The surface this binder covered was mostly helical, with hydrophobic patches set among basic side chains and a loop carrying an aspartate. It belonged to an HTH marR-type domain-containing protein from Actinomycetes.

The target sequence was: MAVPTVRDVDPLALERQVCFALVTTNRAVLAVYRPLLEPLGLTHPQYLVMLALWDHRKAADADQFPLSVKQIATALQIDSATLSPMLKRLEAQGLITRAKNPADERTTDVMLTQRGIALRERALEIPPAVVERLGVELAELENLHRVLNRINAAAVTAGALQS

The starting minibinder, 72 residues long, was: SPFFHLFNYLSFRSALYRLRNSSDPEDKKRARDELRDFYGVDDDYTEEDIRSVGRGAARQFFRALFFFLRNQ

A model of the two together, with the target as the first chain:
């Protein structure tokens, strides 16, 4: 009696399994972040905003070309209306400021404060703590990151080609 | 990406409903954690802030839905 091969799996069942794994893995990872972010006063989406701002700051011309609200929203793949309350909270915490762009008053610039810049040093502890709690090898996470980037790029290309 | 926005809006509505209406304290806690973790909704969000999050998620949901229907 031959054992059925894996290649005979229903393609629709496989797609649901991948989507389910993505959703449940995201939920589990966010639960790992929660106790690590609480001492910093951040929710995970606020942490992603801060990551975007810290990464932008590495650019040589960051002070001349601050990130706009729309650029942050695009980077996080969320609507500006969803982002707005997050920015209000970060500003109330003294981590960012918001100001109209001098060259285009319809554009709102978002800038780190000194407190927001300094918070990065405390946040450096988060990635290794997450890796430790997950118990996954760094190489596995790097490979996962590459696969996710390929899938994301392919999805964008497929959308552009079809429209 | 379109599936994410559809799922995201429905999950937001579900979590908000459970936070407001569940009689099970553990279910309310899970709903609160979901709102905080996925949508940034914290205890100091006003009703207007929550509506702003909802408008954003709804806009992305309907944009994704209309794109999906147009490309059938």
């Amino acid at each position: 009696m031959a054992v059925p091969t894996v290649r005979d799996v229903d393609p629709l069942a496989l797609e649901r399994q991948v989507c389910f794994a993505l959703v449940t893995t995201n939920r589990a990872v966010l639960a790992v972040y929660r106790p690590l972010l609480e001492p910093l006063g951040l929710t995970h989406p606020q942490y992603l905003v801060m990551l975007a701002l810290w990464d932008h700051r590495k650019a040589a011309d960051a002070d001349q070309f601050p990130l706009s609200v729309k650029q942050i929203a695009t980077a996080l793949q969320i609507d500006s209306a969803t982002l707005s309350p997050m920015l209000k909270r970060l500003e109330a915490q003294g981590l960012i400021t918001r100001a109209k762009n001098p060259a285009d008053e319809r554009t709102t610039d978002v800038m780190l404060t000194q407190r927001g810049i300094a918070l990065r040093e405390r946040a450096l502890e988060i990635p290794p703590a997450v890796v430790e709690r997950l118990g996954v090898e760094l190489a596995e996470l790097e490979n996962l990151h590459r696969v996710l980037n390929r899938i994301n790029a392919a999805a964008v290309t497929a959308g552009a080609l079809q429209s | 990406s379109p599936f994410f926005h559809l799922f995201n809006y429905l999950s937001f509505r579900s979590a908000l409903y459970r936070l407001r209406n569940s009689s099970d304290p553990e279910d309310k806690k899970r709903a609160r954690d979901e709102l905080r973790d996925f949508y940034g909704v914290d205890d100091d969000y006003t009703e207007e802030d929550i509506r702003s999050v909802g408008r954003g998620a709804a806009r992305q949901f309907f944009r994704a839905l209309f794109f999906f229907l147009r490309n059938q």

Every structure here was modelled, so take each effect on binding as a prediction, not a measurement.

We began with F7V in the binder's first helix, where the phenylalanine rested against target V23. Here's the takeaway: predicted binding held steady. The valine made no lasting contact, suggesting that the ring was dispensable here. The starting binder remained the current lead.

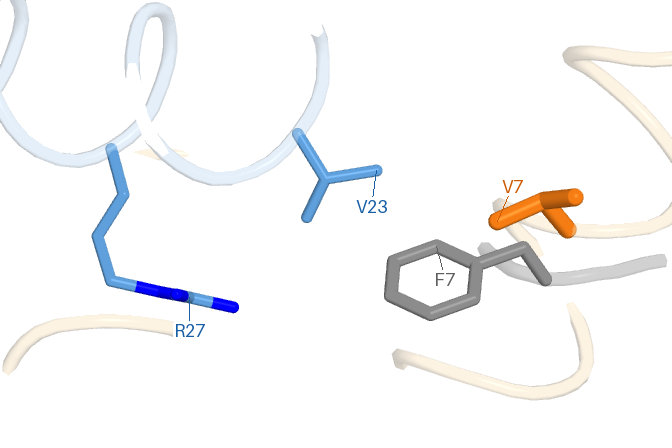
F7V near target V23 and R27, with the old side chain gray, the new one orange and target residues blue. Each close-up shows one of several predicted models, with close polar atoms joined by dashes; the description keeps to bonds found in a majority of the models.

Next came R13L, D33N, F38T and D44S. Binder R13 had no steady partner, D33 and D44 formed salt bridges with target R34 and R89 respectively, and F38 lay against target R27 and L30. Note that these swaps were expected to strengthen the complex, and all four entered the current lead.

L13 stayed unengaged, N33 still leaned on target R34, T38 only grazed the target, and S44 hydrogen-bonded to target R89. Binder F4 and Y39 picked up target L22 and T82. Neutral polar groups apparently sufficed beside those arginines, though no single swap could claim the gain.

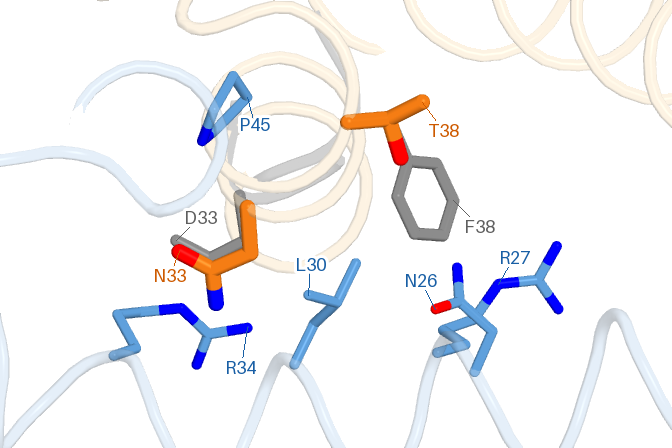
F38T and D33N near target R27, L30, R34 and P45.

S1Y and Y39M replaced a serine that brushed target L161 and the tyrosine on target T82. If given this pair, the binder was predicted to be about as tight a partner, so the current lead stood. Y1 settled on target I151, while M39 made only glancing contacts; perhaps gain and loss cancelled.

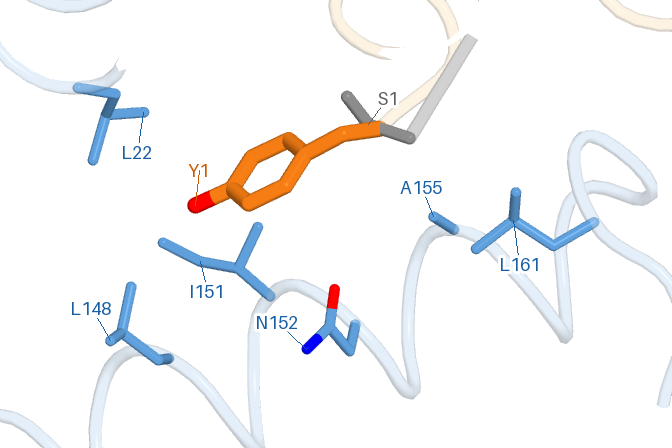
S1Y near target I151 and L161.

The next design combined F4S, F7N, Y39H and S44A. The phenylalanines covered target L22, C19 and V23, the tyrosine met target T82, and the serine bonded to target R89. Once these swaps were introduced, the modelled interaction weakened sharply, and no reliable placement emerged. Making the first helix more polar was one possible cause.

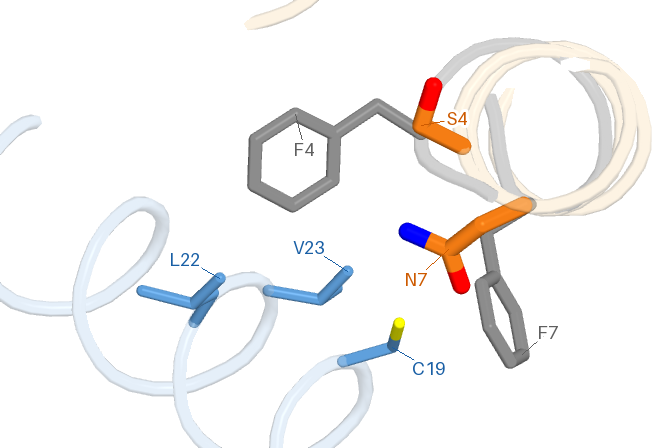
F7N and F4S overlaid on the earlier pose, near target C19, L22 and V23.

Then came F7L, S52Y, V53N and R59N. Binder F7 touched target C19 and V23, while in the third helix S52 and V53 hydrogen-bonded to target A81 and T82, and R59 paired with target D79. The takeaway: predicted binding deteriorated badly. The binder's position became uncertain, possibly through crowding by tyrosine or loss of the salt bridge.

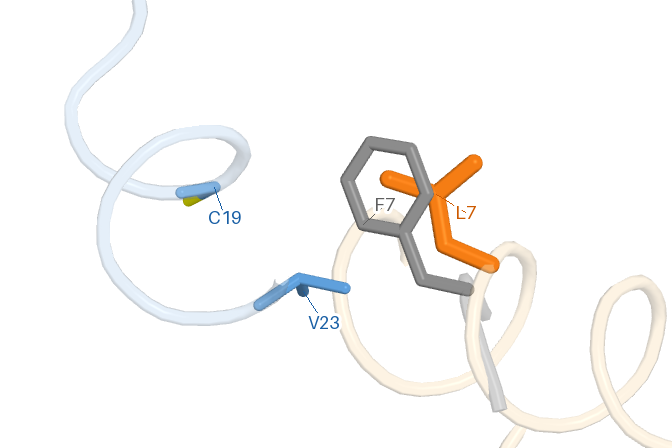
F7L overlaid on the earlier pose, near target C19 and V23.

F4M, D37N, G56N and R63T changed residues that, in order, met target L22, bridged to target R34, skimmed the surface around target A81, and touched target S163. Note that this set was expected to weaken the complex greatly. With no dependable arrangement to inspect, the missing charge at binder position 37 was only one suspect.

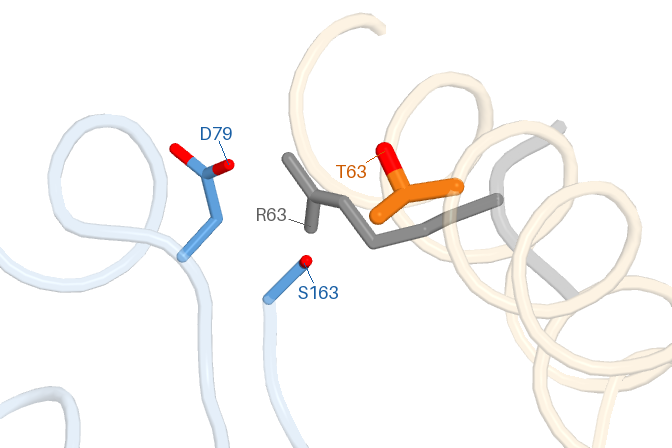
R63T overlaid on the earlier pose, near target D79 and S163.

F3L and A57G altered a ring lying on target C19 and an alanine grazing target T82. If both went in, the model said, the target would find an essentially unchanged partner. L3 lost its contact, as did binder Y39, while G57 still grazed the target. Those lost contacts seemed to matter little, and neither swap was kept.

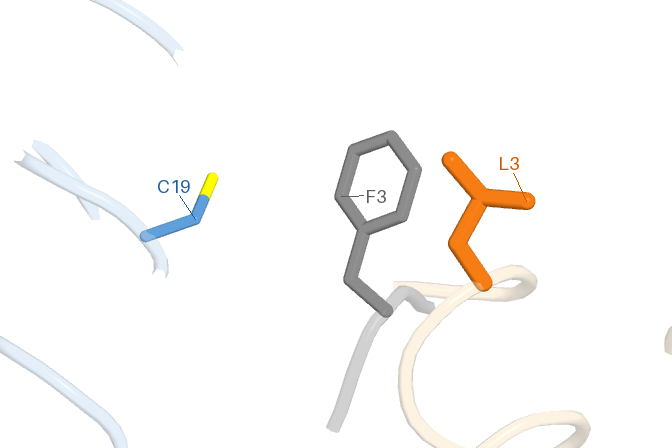
F3L near target C19.

Another design brought F3Y, F7W, E34K and V53L. The old rings sat on the target's C19 and V23 patch, E34 brushed target R27, and the V53 backbone bonded to target T82. Once these were swapped, the computed interaction became far weaker, with no trustworthy pose. Extra bulk, or a lysine near an arginine, might have been responsible.

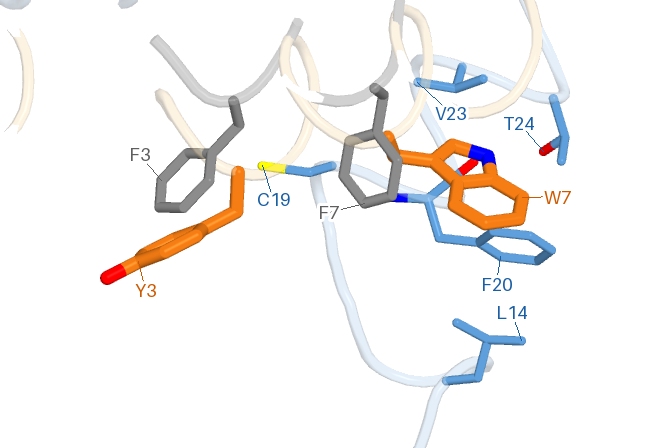
F7W and F3Y overlaid on the earlier pose, near target C19, F20 and V23.

N33E, Y39F, Y45F and F67Y followed. On the target side, R34 met the asparagine, T82 the first tyrosine, P85 and R89 the second, and G159 and A160 the phenylalanine. Here the takeaway was that predicted binding deteriorated.

E33 gained a salt bridge to target R34, and Y67 kept its neighbours. But target R89 lost its packing with binder position 45, its backbone bond from S44 and its bridge with D49, pairing with binder D42 instead. That rearrangement may have outweighed the gains.

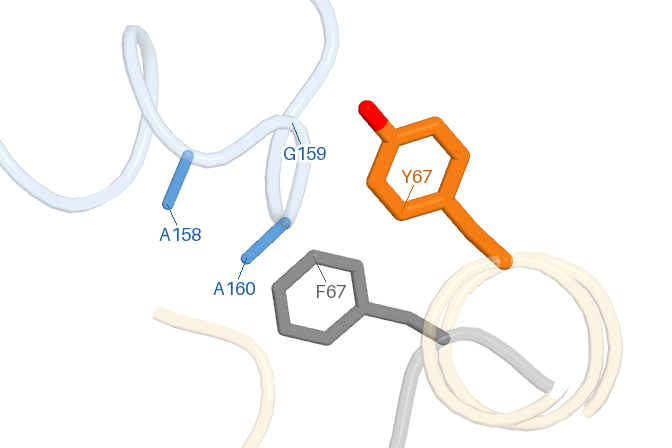
F67Y near target A158, G159 and A160.

F3E, F4Y, Y39R and R59I replaced residues contacting target C19, L22, T82 and D79, respectively. Note the expected result: a much weaker complex. The binder could not be placed with confidence. Plausibly, charge suited the hydrophobic patch poorly, or the target's aspartate missed its arginine partner.

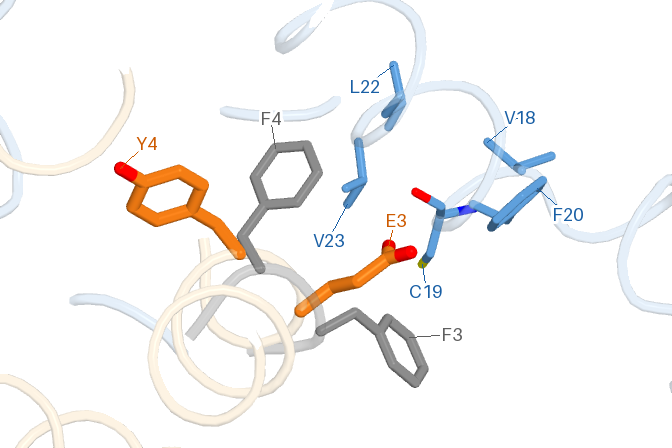
F3E and F4Y overlaid on the earlier pose, near target C19, L22 and V23.

F4L and S11A both lay in the first helix, where F4 pressed on target L22 and S11 just reached target R27. If built this way, the binder was predicted to hold about as well, leaving the current lead in place. L4 merely brushed target V23 and A11 had no steady partner, so neither old contact seemed essential.

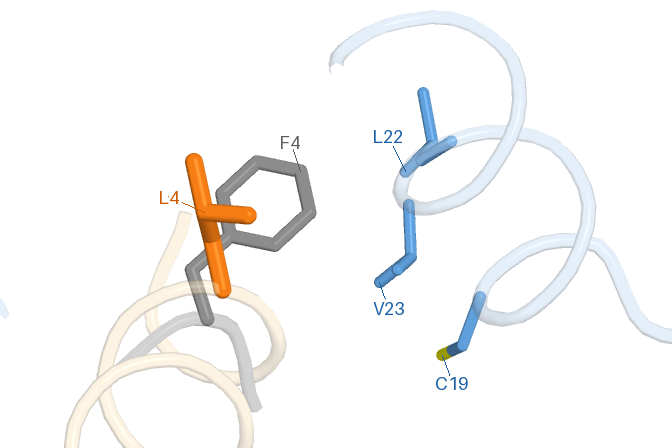
F4L near target C19, L22 and V23.

D37L came alone, changing the second-helix aspartate that lay on target L30 and bridged to target R34. Once it was introduced, the predicted interaction weakened severely. Leucine still met target L30, but the bridge vanished, binder N33 switched from packing to hydrogen bonding with target R34, and binder F4 left target L22. Hydrophobic contact apparently could not replace the charge pair.

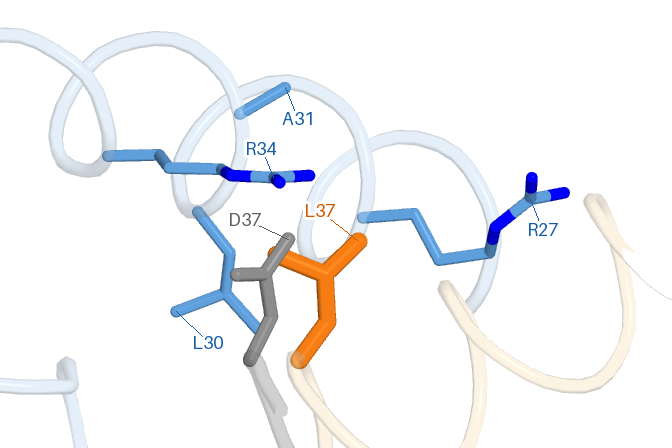
D37L near target L30 and R34.

F7N then returned by itself, removing the ring from target C19 and V23. The takeaway for this swap: computed binding fell steeply, and no convincing pose remained. Since valine had been tolerated in the starting binder, polarity seemed a likelier problem than smaller size.

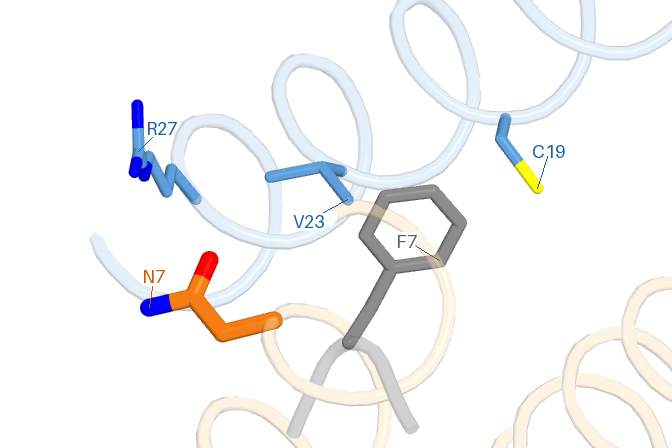
F7N near target C19, V23 and R27.

F62L changed a third-helix residue with no steady target contact. Note that it was expected to strengthen the complex, and it joined the current lead. L62 also stayed off the target, while binder R59 added packing against target D79 and binder Y39 left target T82. The contacts did not clearly explain the gain.

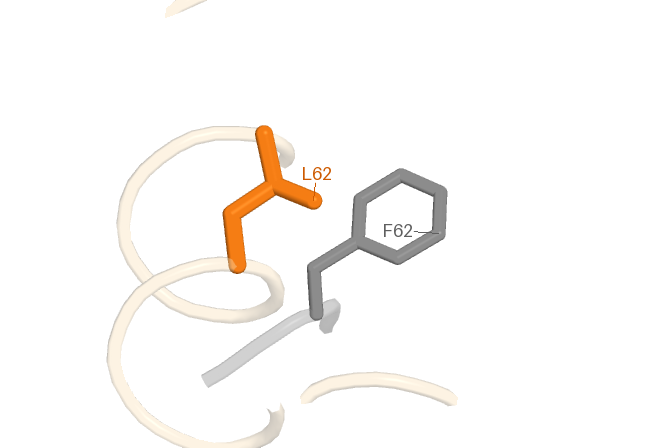
F62L, with no target residue close enough to draw.

V53S and R63E altered the valine whose backbone bonded to target T82 and an arginine that now bridged to target D79. If these were engineered in, the target was predicted to find a far looser partner. No pose was reliable, but repulsion between the new glutamate and the target's aspartate was a reasonable guess; losing valine may also have mattered.

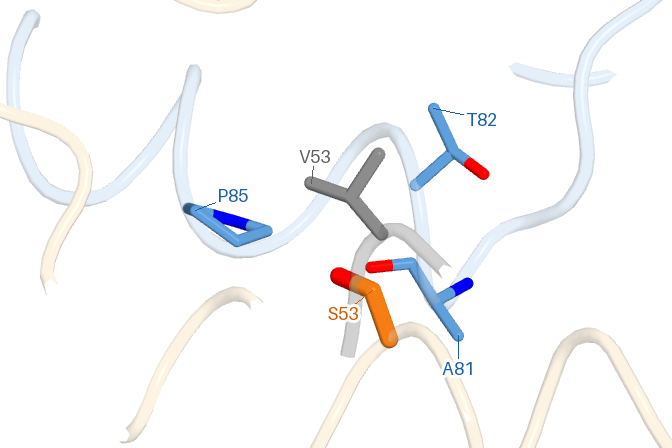
V53S overlaid on the earlier pose, near target A81, T82 and P85.

D42T, G56A, Q60A and F67Y arrived together. Binder D42 brushed target T43, G56 skimmed target D79, A81 and T82, Q60 bonded to the target's Q77 backbone and touched its I78, and F67 met target Q162. Once these swaps were made, the modelled interaction weakened drastically, leaving the placement unresolved. A lost hydrogen bond or crowding at the former glycine could have contributed.

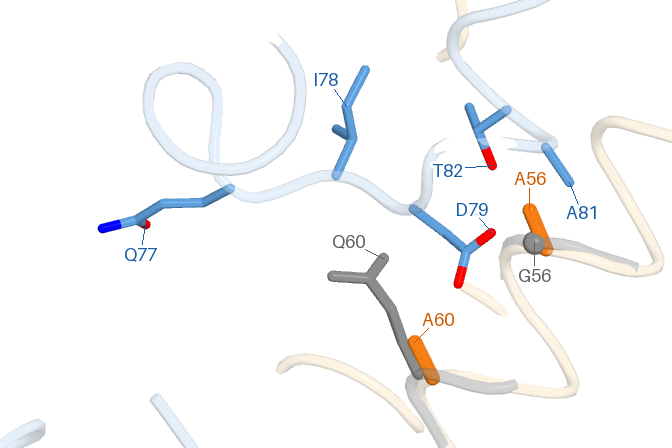
Q60A and G56A overlaid on the earlier pose, near target Q77, I78, D79 and T82.

A57L and F67A changed third-helix residues that grazed target T82 and rested on target Q162, respectively. Here's the takeaway: predicted binding improved, and this design became the current lead. L57 still made only light contact, A67 had no steady partner, and binder V53 lost its backbone bond to target T82. The contacts left this gain unexplained.

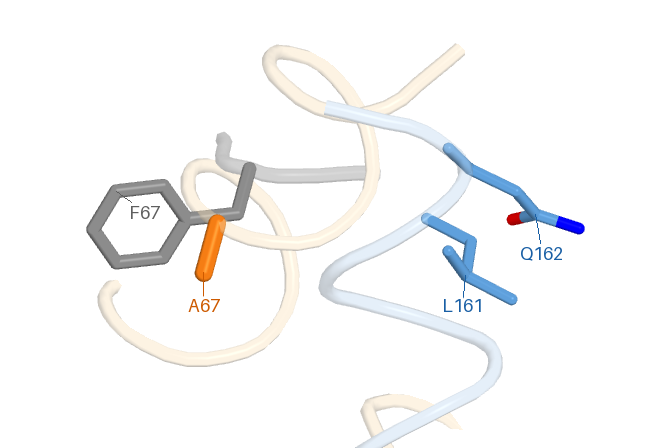
F67A near target L161 and Q162.

That design was the best overall, predicted to bind far better than the start. It carried R13L, D33N, F38T, D44S, A57L, F62L and F67A.

Its sequence was: SPFFHLFNYLSFLSALYRLRNSSDPEDKKRARNELRDTYGVDDSYTEEDIRSVGRGLARQFLRALFAFLRNQ

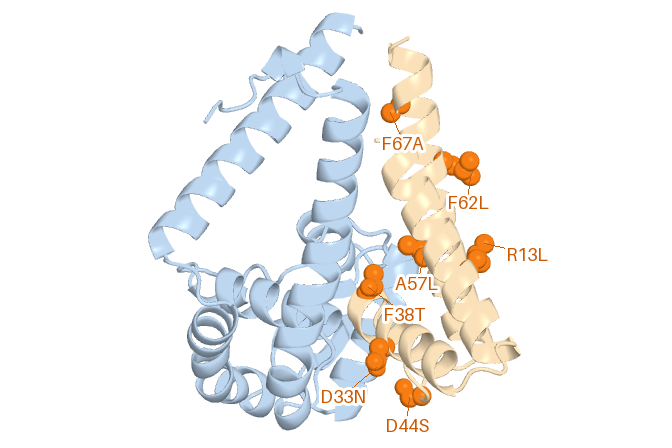
The final complex, with the target pale blue, the binder pale orange and side chains changed from the start as orange spheres.

So what did this target want? The predictions favored complementary charges: binder D37 against target R34, binder D49 against target K88 and R89, and binder R59 and R63 against target D79. Of these, only D37 was tested alone. Around them, the favored binder offered a neutral N33 to target R34, a small polar S44 to target R89, an aromatic Y45 to target P85 and R89, and hydrogen bonds from S52 and Q60 to the target's backbone. Leucine was preferred to phenylalanine at binder position 62, and L57 and A67 were favored as a pair.

The predictions argued most directly against trading the binder's D37 for leucine or its hydrophobic F7 for polar asparagine. More tentatively, since those swaps came in groups, they favored keeping binder V53, leaving G56 small, and never removing or reversing the positive charges facing target D79.